# Mutating a minibinder against a cupin domain

The target is a cupin type-2 domain-containing protein from the Terrabacteria group.

Target sequence: MHREELMSTPQSWAGIVRTPPGSASGWHHHGEYDSYIYGISGKTRLEFGPGGKESLEGEPGDVLYIPKGIVHRELALGSEEGAAFLVRVGKGEPVINVDGPDE

Starting binder, 73 residues: QKVLKELEEHISKKGAWVIKSDEGGEVDIEDLKKILEKTEDPELKQILEVLIFISEWAIKNGYKLILRKRIVR

The predicted pose of the binder on its target:
Amino acid sequence: MHREELMSTPQSWAGIVRTPPGSASGWHHHGEYDSYIYGISGKTRLEFGPGGKESLEGEPGDVLYIPKGIVHRELALGSEEGAAFLVRVGKGEPVINVDGPDE
Amino acid sequence: QKVLKELEEHISKKGAWVIKSDEGGEVDIEDLKKILEKTEDPELKQILEVLIFISEWAIKNGYKLILRKRIVR
């Protein structure tokens, strides 16, 4: 995963994120940051909720919204590199890894 | 406004959600700004501000306009 910063303030960050095809993140949340992910290319599956059984998929042009504290993981679907415009609003540590999905 | 009602319904659900670029009933950026002026809920205000920001960024960079494709009437 590669990040290119376009804007940073004490309460916000915006940048371009590029993700290798077929990659999957670990389970994590963004602490006190809300996250908005505008899809530029590729398809992303977001898994969350109890047992990780809830899911959403984002395609180019969609905006994924992940509220602060929501445990989730991302899966880059398809065979091509994904790209997204990521906006984070909040404070503190932006990525907090956890052992698994909500119970 | 239809967009505001949809956002409020999504926010009331716990968890993540997605705004699809090709759903009908979309409003343009100026309509989002008008809704923002009338919105008092802090979470909804942030969402509207960020959606406006992303939409302006997307237009500037030649990408699809989010939410605008949902305005059909």
């Amino acid at each position: 995963m590669h990040r290119e910063e376009l804007m940073s303030t004490p309460q916000s960050w915006a940048g371009i994120v590029r993700t290798p095809p077929g990659s999957a993140s670990g389970w994590h949340h963004h602490g006190e940051y809300d996250s908005y992910i505008y899809g530029i290319s590729g398809k992303t599956r977001l898994e969350f909720g109890p047992g990780g059984k809830e899911s959403l998929e984002g395609e180019p042009g969609d905006v994924l919204y992940i509220p602060k504290g929501i445990v989730h993981r991302e899966l880059a679907l398809g065979s091509e590199e994904g790209a997204a415009f990521l906006v984070r609003v909040g404070k503190g540590e932006p990525v907090i890894n956890v052992d698994g999905p909500d119970e | 406004q239809k967009v505001l009602k949809e956002l409020e319904e999504h926010i009331s659900k716990k968890g993540a959600w997605v705004i699809k670029s090709d759903e009908g009933g979309e409003v343009d950026i100026e309509d989002l700004k008008k809704i923002l002026e009338k919105t008092e809920d802090p979470e909804l205000k942030q969402i509207l501000e960020v959606l406006i920001f992303i939409s302006e960024w997307a237009i500037k960079n030649g990408y699809k306009l989010i939410l605008r494709k949902r305005i059909v009437r």

The site is made mostly of β-strands. In the starting design, the binder's first strand pairs with the target through backbone hydrogen bonds, Trp17 to target Tyr65 and Ile19 to target Val63. Just beyond it, binder Lys20 and Ser21 make polar contacts with target Asp62. The binder's third helix lies across a largely hydrophobic surface that includes target Ile16, Tyr36, Tyr38, Ile40, Phe85 and Val87.

All structures and binding outcomes here come from computation, not experiment. Each round mutates the baseline, the best binder so far, and is judged against it.

## 1. Positions 21 and 50

Mutating serine 21 to proline and valine 50 to arginine is predicted to weaken binding greatly. The variant has no reliable bound model, so only the old contacts can guide us.

Binder Ser21 hydrogen-bonds to target Asp62 through both backbone and side chain, whereas proline has neither an amide hydrogen nor a hydroxyl. Binder Val50, in the third helix, rests on target Tyr36 and Val87, an awkward setting for a long, charged arginine. Either mutation could be responsible, and the baseline stays.

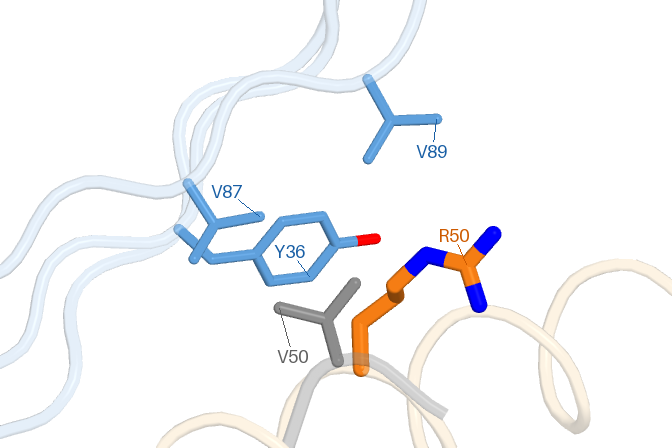
Valine 50 to arginine near target Tyr36, Val87 and Val89, with the old side chain gray, the new one orange and target residues blue. Throughout, dashed lines are the polar contacts of just the one model drawn; the text follows the consensus of the predictions, so the two can differ.

## 2. Position 69

Lysine 69 to valine leaves predicted binding about the same. Neither side chain at this loop position makes lasting contact with the target, which probably explains why the charge is dispensable. Elsewhere, hydrogen bonds from binder Lys20 to target Glu57 and from the binder's Ser21 side chain to target Asp62 disappear at no evident cost. The mutation is not kept.

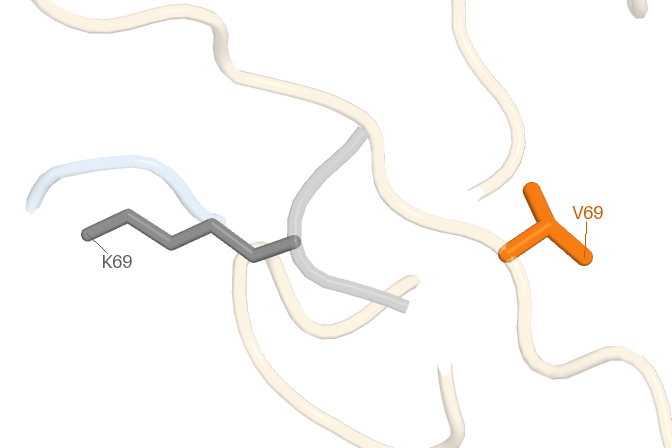
Lysine 69 to valine, with the old binder laid onto the new pose and no target residue close enough to draw.

## 3. Position 50

A large loss of binding is predicted for valine 50 to alanine, and the complex can no longer be modelled with confidence. Alanine favors helices, but it lacks the two methyl groups that valine presents to target Tyr36 and Val87, so the likely problem is a gap in the packing. This single mutation shows that position 50 is sensitive in its own right. Valine stays.

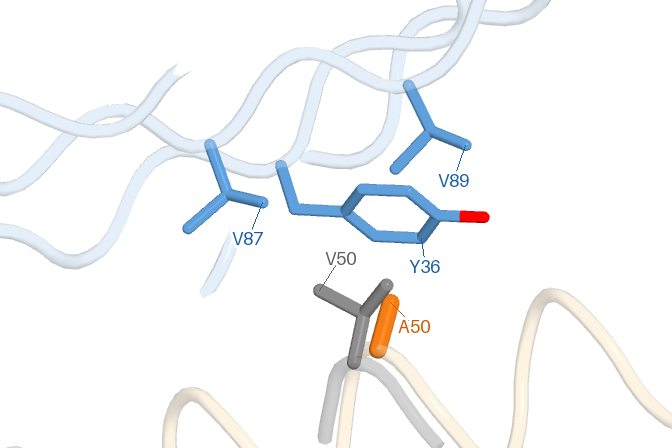
Valine 50 to alanine beside target Tyr36, Val87 and Val89.

## 4. Positions 51 and 58

Together, leucine 51 to asparagine and alanine 58 to leucine are predicted to weaken binding sharply. No dependable pose emerges. In the baseline, both residues face the target from the third helix, Leu51 against target Val63 and Ala58 against target Tyr38. Asparagine brings a polar amide to a hydrophobic contact, while leucine adds bulk. This round cannot separate the two effects, and both mutations are dropped.

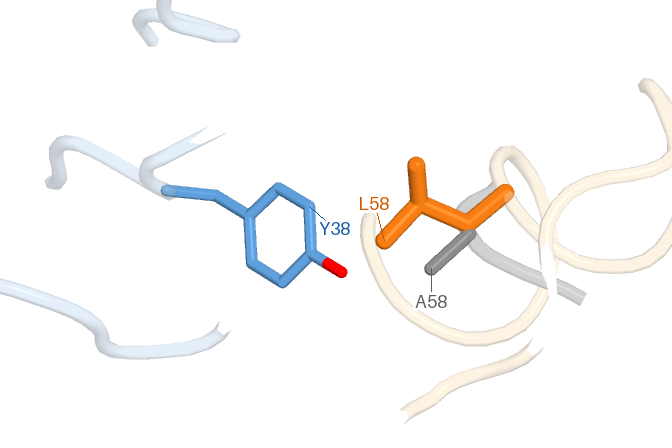
Alanine 58 to leucine near target Tyr38, with the variant laid onto the earlier design's pose.

## 5. Position 66

With isoleucine 66 to methionine, predicted binding hardly moves. The binder's loop isoleucine touches target Tyr38 and Val63, and methionine retains only the Val63 contact. A flexible hydrophobic side chain seems an adequate substitute here, but it offers no gain and Ile66 remains.

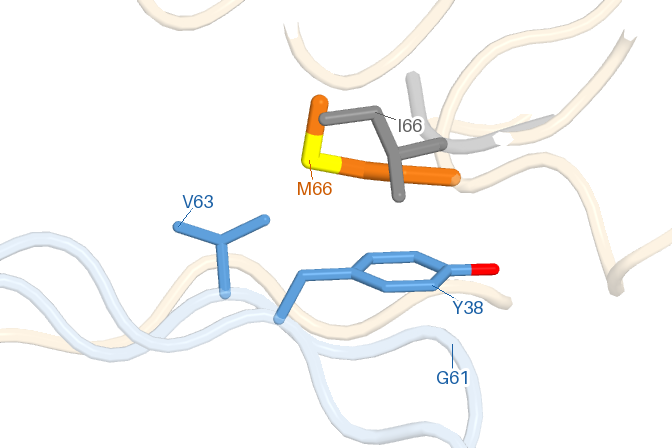
Isoleucine 66 to methionine with target Tyr38, Gly61 and Val63.

## 6. Positions 15 and 57

Glycine 15 to leucine, paired with tryptophan 57 to valine, is predicted to weaken binding severely, leaving no trustworthy bound structure.

Binder Gly15 sits in a loop and only grazes target Pro67 and Ile70. Binder Trp57, by contrast, spreads its indole ring over target Ile16, Tyr38, Ile40 and Phe85, a patch that valine is too small to cover. Losing the ring is the more plausible cause, although the pair does not prove it. The baseline is unchanged.

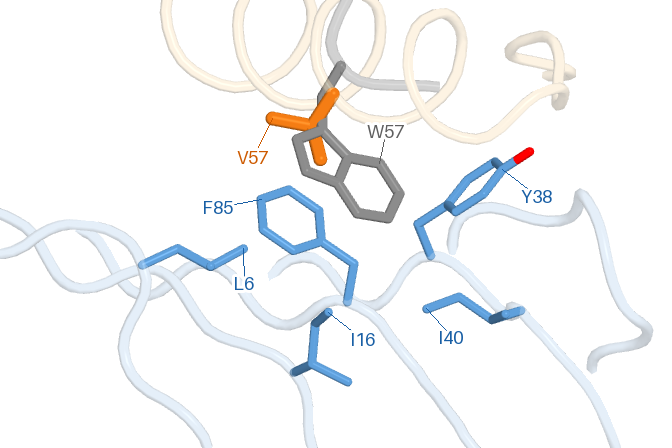
Tryptophan 57 to valine among target Leu6, Ile16, Tyr38, Ile40 and Phe85.

## 7. Positions 17 and 19

The combination of tryptophan 17 to methionine and isoleucine 19 to histidine is predicted to weaken binding. Both strand positions keep their backbone hydrogen bonds to the target, and binder Met17 still lies against target Tyr65. The visible loss is farther along, where binder Ser21 lets go of target Gly61 and Asp62.

Backbone pairing is apparently not the whole story. The original side chains may help seat the strand and the loop after it, though we cannot tell which matters more. Both are retained.

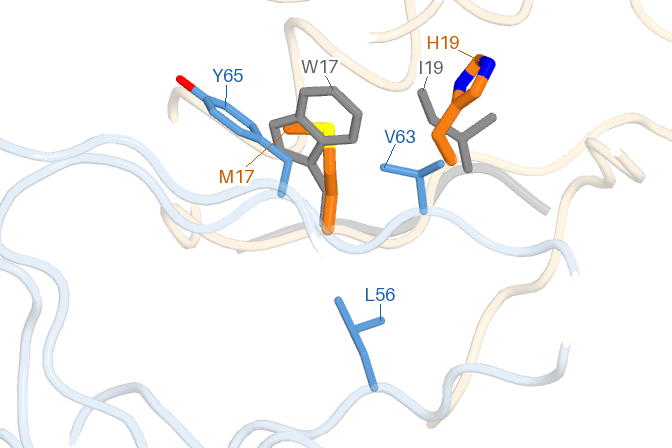
Tryptophan 17 to methionine and isoleucine 19 to histidine, with target Leu56, Val63 and Tyr65.

## 8. Position 46

Glutamine 46 to asparagine makes no real difference to predicted binding. From the third helix, glutamine hydrogen-bonds to target Asp34 and Tyr36 and contacts target Val89. Asparagine, one carbon shorter, merely brushes Tyr36. Nearby packing shifts too, with binder Ile54 gaining target Tyr36 and binder Ile47 losing target Tyr65.

The lost hydrogen bonds may be worth little because water can satisfy the same groups. Gln46 stays.

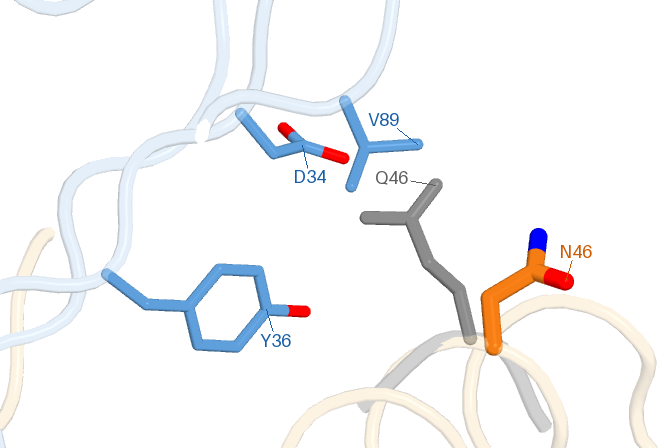
Glutamine 46 to asparagine near target Asp34, Tyr36 and Val89.

## 9. Positions 46 and 53

Predicted binding holds level under glutamine 46 to isoleucine plus phenylalanine 53 to isoleucine. Binder Ile46 cannot make glutamine's hydrogen bonds and only skims target Tyr36 and Val89. Binder Ile53 gives up the contacts that phenylalanine makes with target Ala14, Phe85 and Val87, and binder Ile47 again loses target Tyr65.

The contacts do not explain why so much can go at so little cost. Neither mutation is carried forward.

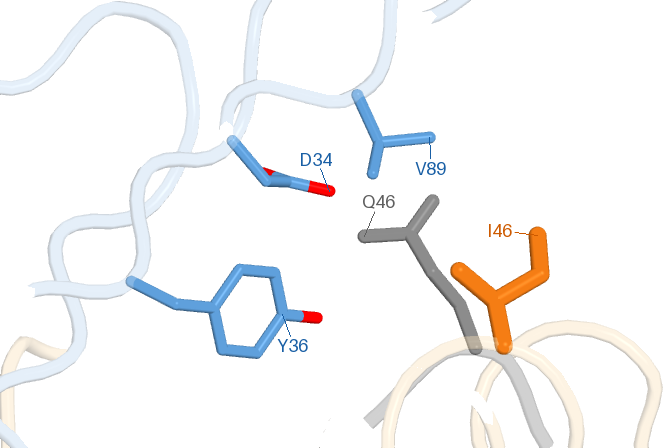
Glutamine 46 to isoleucine near target Asp34, Tyr36 and Val89.

## 10. Position 15

Changing glycine 15 to tyrosine has no appreciable effect on predicted binding. The ring comes within reach of target Phe48, Glu54, Tyr65 and Pro67 but touches them only lightly. Gly15 remains in the baseline.

Since this position accepts a bulky residue, suspicion for round 6 falls more heavily on the loss of binder Trp57, although leucine 15 itself has not been tested alone.

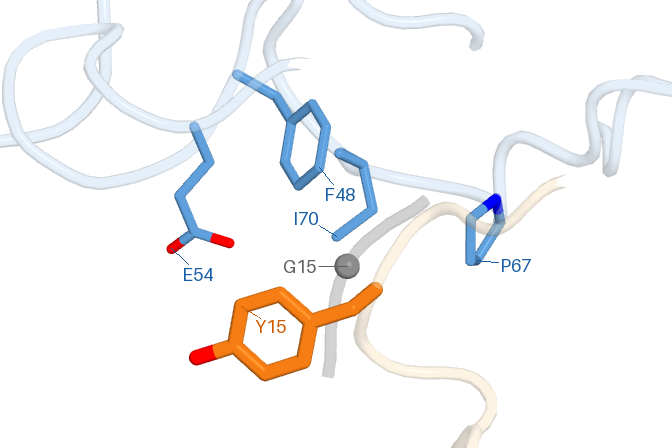
Glycine 15 to tyrosine with target Phe48, Glu54, Pro67 and Ile70.

## 11. Position 63

Tyrosine 63 to arginine is predicted to be roughly neutral for binding. The new loop residue preserves the packing against target Tyr38 and Ile40 and adds a hydrogen bond to the Ile40 backbone, while binder Leu65 picks up target Val63. Arginine's long stem can probably stand in for the ring, but the extra contacts bring no advantage, so the binder keeps Tyr63.

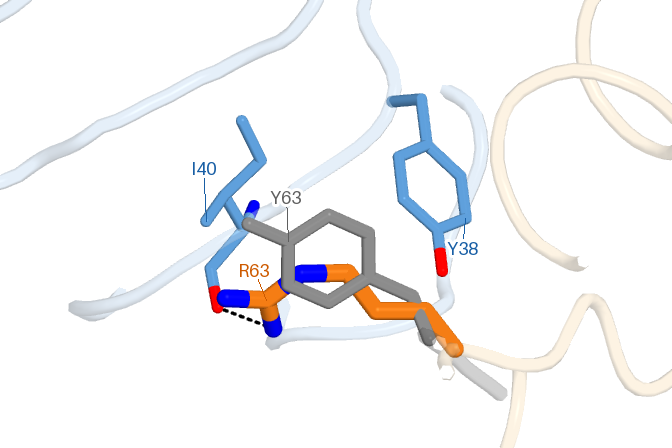
Tyrosine 63 to arginine beside target Tyr38 and Ile40.

## 12. Position 47

Isoleucine 47 to valine is predicted to strengthen binding. In the third helix, isoleucine contacts both target Tyr36 and Tyr65, whereas valine, one carbon smaller, contacts only Tyr36. Binder Val18 also loses its contact with target Asp62.

No new interaction accounts for the gain. One possibility is that isoleucine is a little too large here and a smaller residue lets the helix settle more comfortably. The Val47 design becomes the baseline.

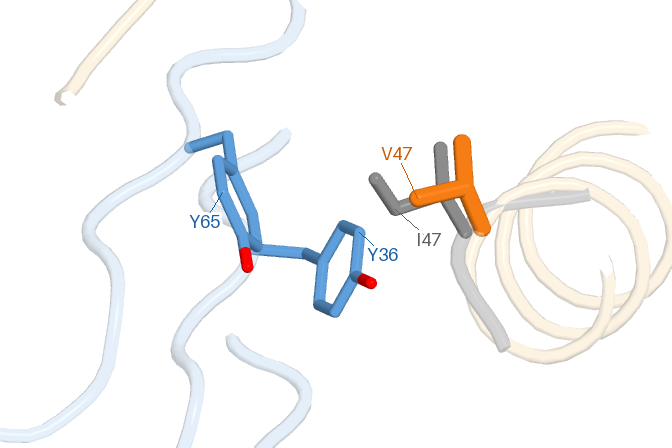
Isoleucine 47 to valine next to target Tyr36 and Tyr65.

## 13. Position 4

Leucine 4 to proline neither strengthens nor weakens predicted binding. The position lies in the first helix and has no steady contact with the target before or after. Proline usually disrupts helices, but it is more easily tolerated in the first turn, which may be why it passes here. Binder Trp17 gains a contact with target Tyr36 without evident benefit, and Leu4 stays.

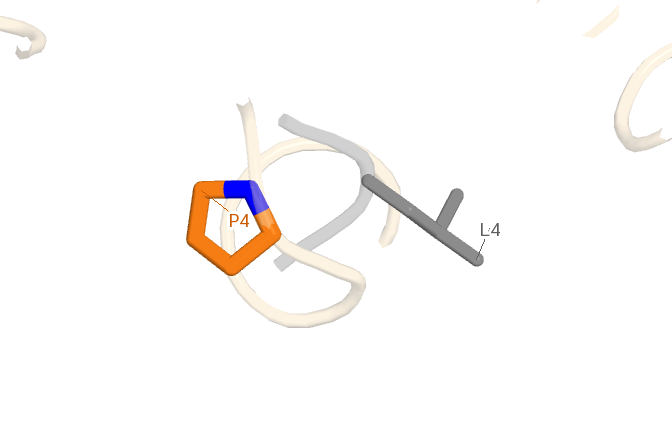
Leucine 4 to proline, with no target residue close enough to draw.

## 14. Position 58

On its own, alanine 58 to leucine leaves predicted binding essentially unchanged. Leucine rests on target Tyr38 as alanine does, but its neighbors adjust: binder Ile54 loses target Val87, binder Trp57 loses target Tyr38, and binder Tyr63 loses target Ile40. The binder's strand gains contacts with target Tyr36 and Asp62. The mutation is not adopted.

This tolerance points to leucine 51 to asparagine as the likelier cause in round 4, with the caution that the baseline has since changed at position 47.

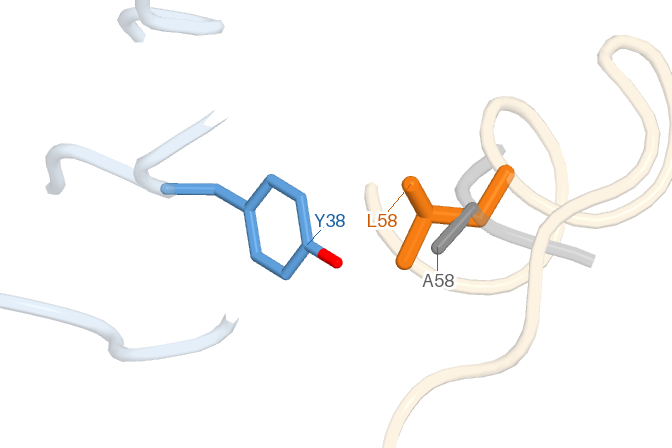
Alanine 58 to leucine against target Tyr38.

## 15. Position 50

Valine 50 to leucine is predicted to weaken binding drastically, and no convincing bound arrangement is found. Leucine is hydrophobic too, but it is larger and branches farther from the backbone. Given that alanine also fares badly, as does the variant containing arginine, the space against target Tyr36 and Val87 seems to demand a close match in size and shape. Val50 is retained.

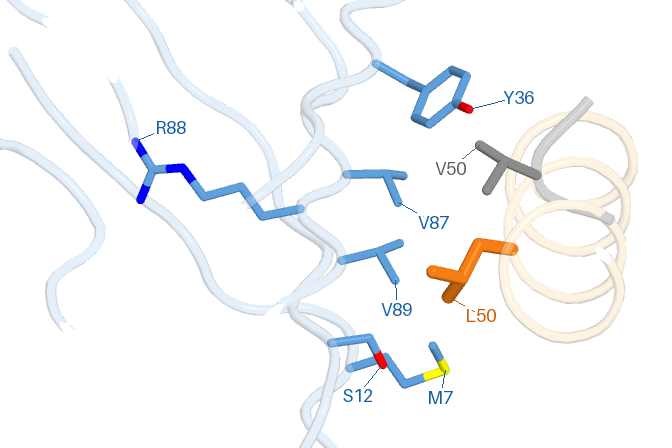
Valine 50 to leucine, with target residues including Met7, Tyr36, Val87 and Val89.

## 16. Position 64

Predicted binding is much the same after lysine 64 to arginine. This loop residue hydrogen-bonds to target Tyr38 through its backbone, an interaction that survives the swap. Arginine adds a hydrogen bond to the backbone of target Pro60, but restraining a flexible side chain may cancel the benefit. The baseline keeps Lys64.

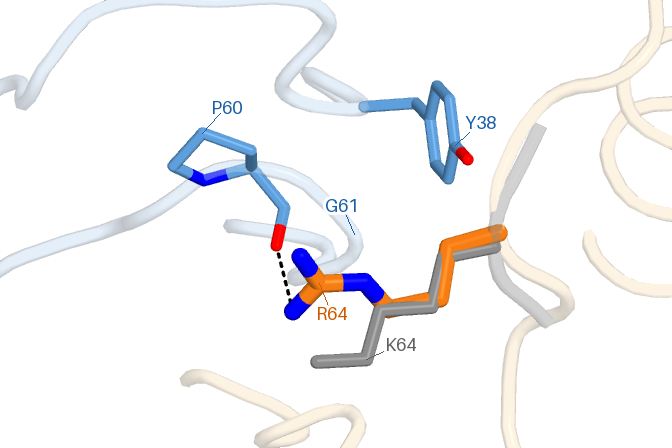
Lysine 64 to arginine with target Tyr38, Pro60 and Gly61.

## 17. Position 16

Alanine 16 to tyrosine is predicted to weaken binding. Sitting just before the binder's strand, alanine touches only target Phe48. Tyrosine also reaches target Leu46, Leu56, Ile66, Ile70 and His72.

More contacts need not mean a better fit. The ring may crowd this mostly hydrophobic area or bury its hydroxyl without a partner, though the contacts alone do not establish either cause. Ala16 stays.

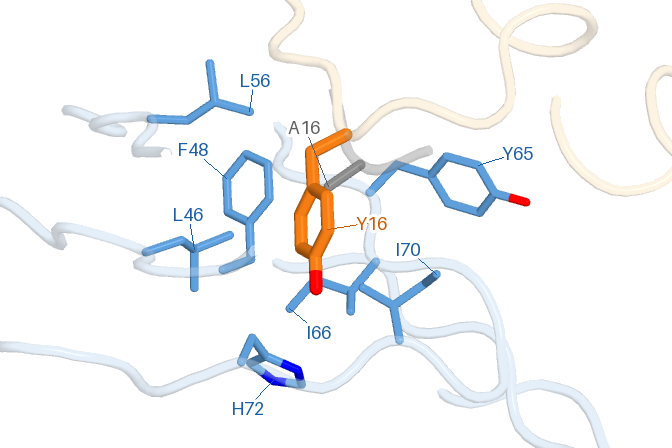
Alanine 16 to tyrosine among target residues including Leu46, Phe48, Leu56, Ile66 and His72.

## 18. Positions 47 and 73

Valine 47 to serine, together with arginine 73 to asparagine, is predicted to strengthen binding. Binder Ser47 keeps the contact with target Tyr36 and adds a hydrogen bond to it, while binder Trp17 now also leans on that tyrosine. Position 73, the binder's C-terminus, has no lasting contact with the target in either form.

Serine is the likelier contributor, since a small hydroxyl-bearing residue suits a tyrosine's polar tip, but this round does not isolate it. Both mutations enter the baseline.

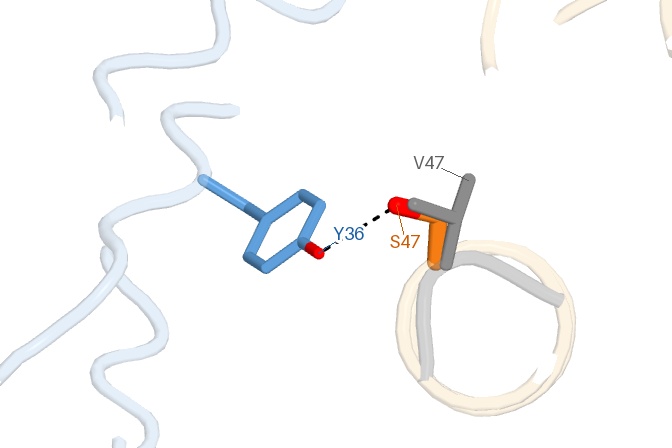
Valine 47 to serine beside target Tyr36.

## 19. Position 47

Mutating serine 47 to valine, with Asn73 left in place, is predicted to weaken binding. Valine still touches target Tyr36, but the hydrogen bond is gone, as is the contact between binder Trp17 and that tyrosine.

This reversal isolates position 47 and supports crediting serine for the gain in round 18. Its small size and its hydroxyl may both help. The baseline keeps Ser47.

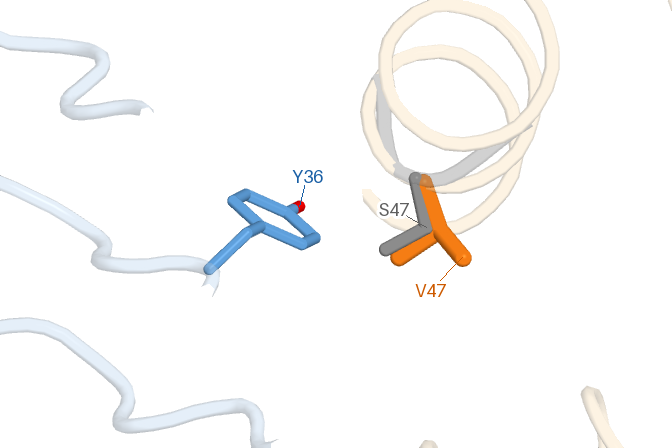
Serine 47 to valine beside target Tyr36.

## What this target wants from a binder

The best design is the one from round 18: QKVLKELEEHISKKGAWVIKSDEGGEVDIEDLKKILEKTEDPELKQSLEVLIFISEWAIKNGYKLILRKRIVN

It differs from the start by isoleucine 47 to serine and arginine 73 to asparagine. Its interface is modelled with confidence, and it is predicted to bind far more strongly than the starting design.

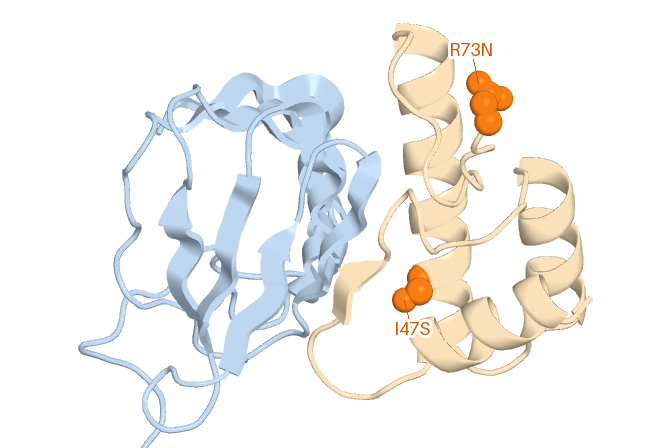
The whole final complex, with the target pale blue, the binder pale orange and the side chains that differ from the start as orange spheres.

The predictions favor a binder strand that pairs with target Val63 and Tyr65, with Trp17 and Ile19 kept together and a small residue at position 16 instead of tyrosine. The adjoining binder Lys20 and Ser21 supply a salt bridge and a backbone hydrogen bond to target Asp62.

On the third helix, the clearest preferences are valine at position 50, fitted against target Tyr36 and Val87, and a small hydrogen-bonding serine at position 47, facing target Tyr36. The predictions also favor keeping hydrophobic Leu51 against target Val63 and the broad ring of Trp57 over target Ile16, Tyr38, Ile40 and Phe85, though that evidence comes from paired mutations. Binder Ile54 packs in the same region but is untested.

Binder positions 15, 46, 53, 58, 63, 64 and 66 each accept a substitution with little predicted change, as do the non-contacting positions 4 and 69. The predictions argue against resizing position 50, stripping hydrophobic surface from positions 51 and 57, and adding bulk merely to make more contacts.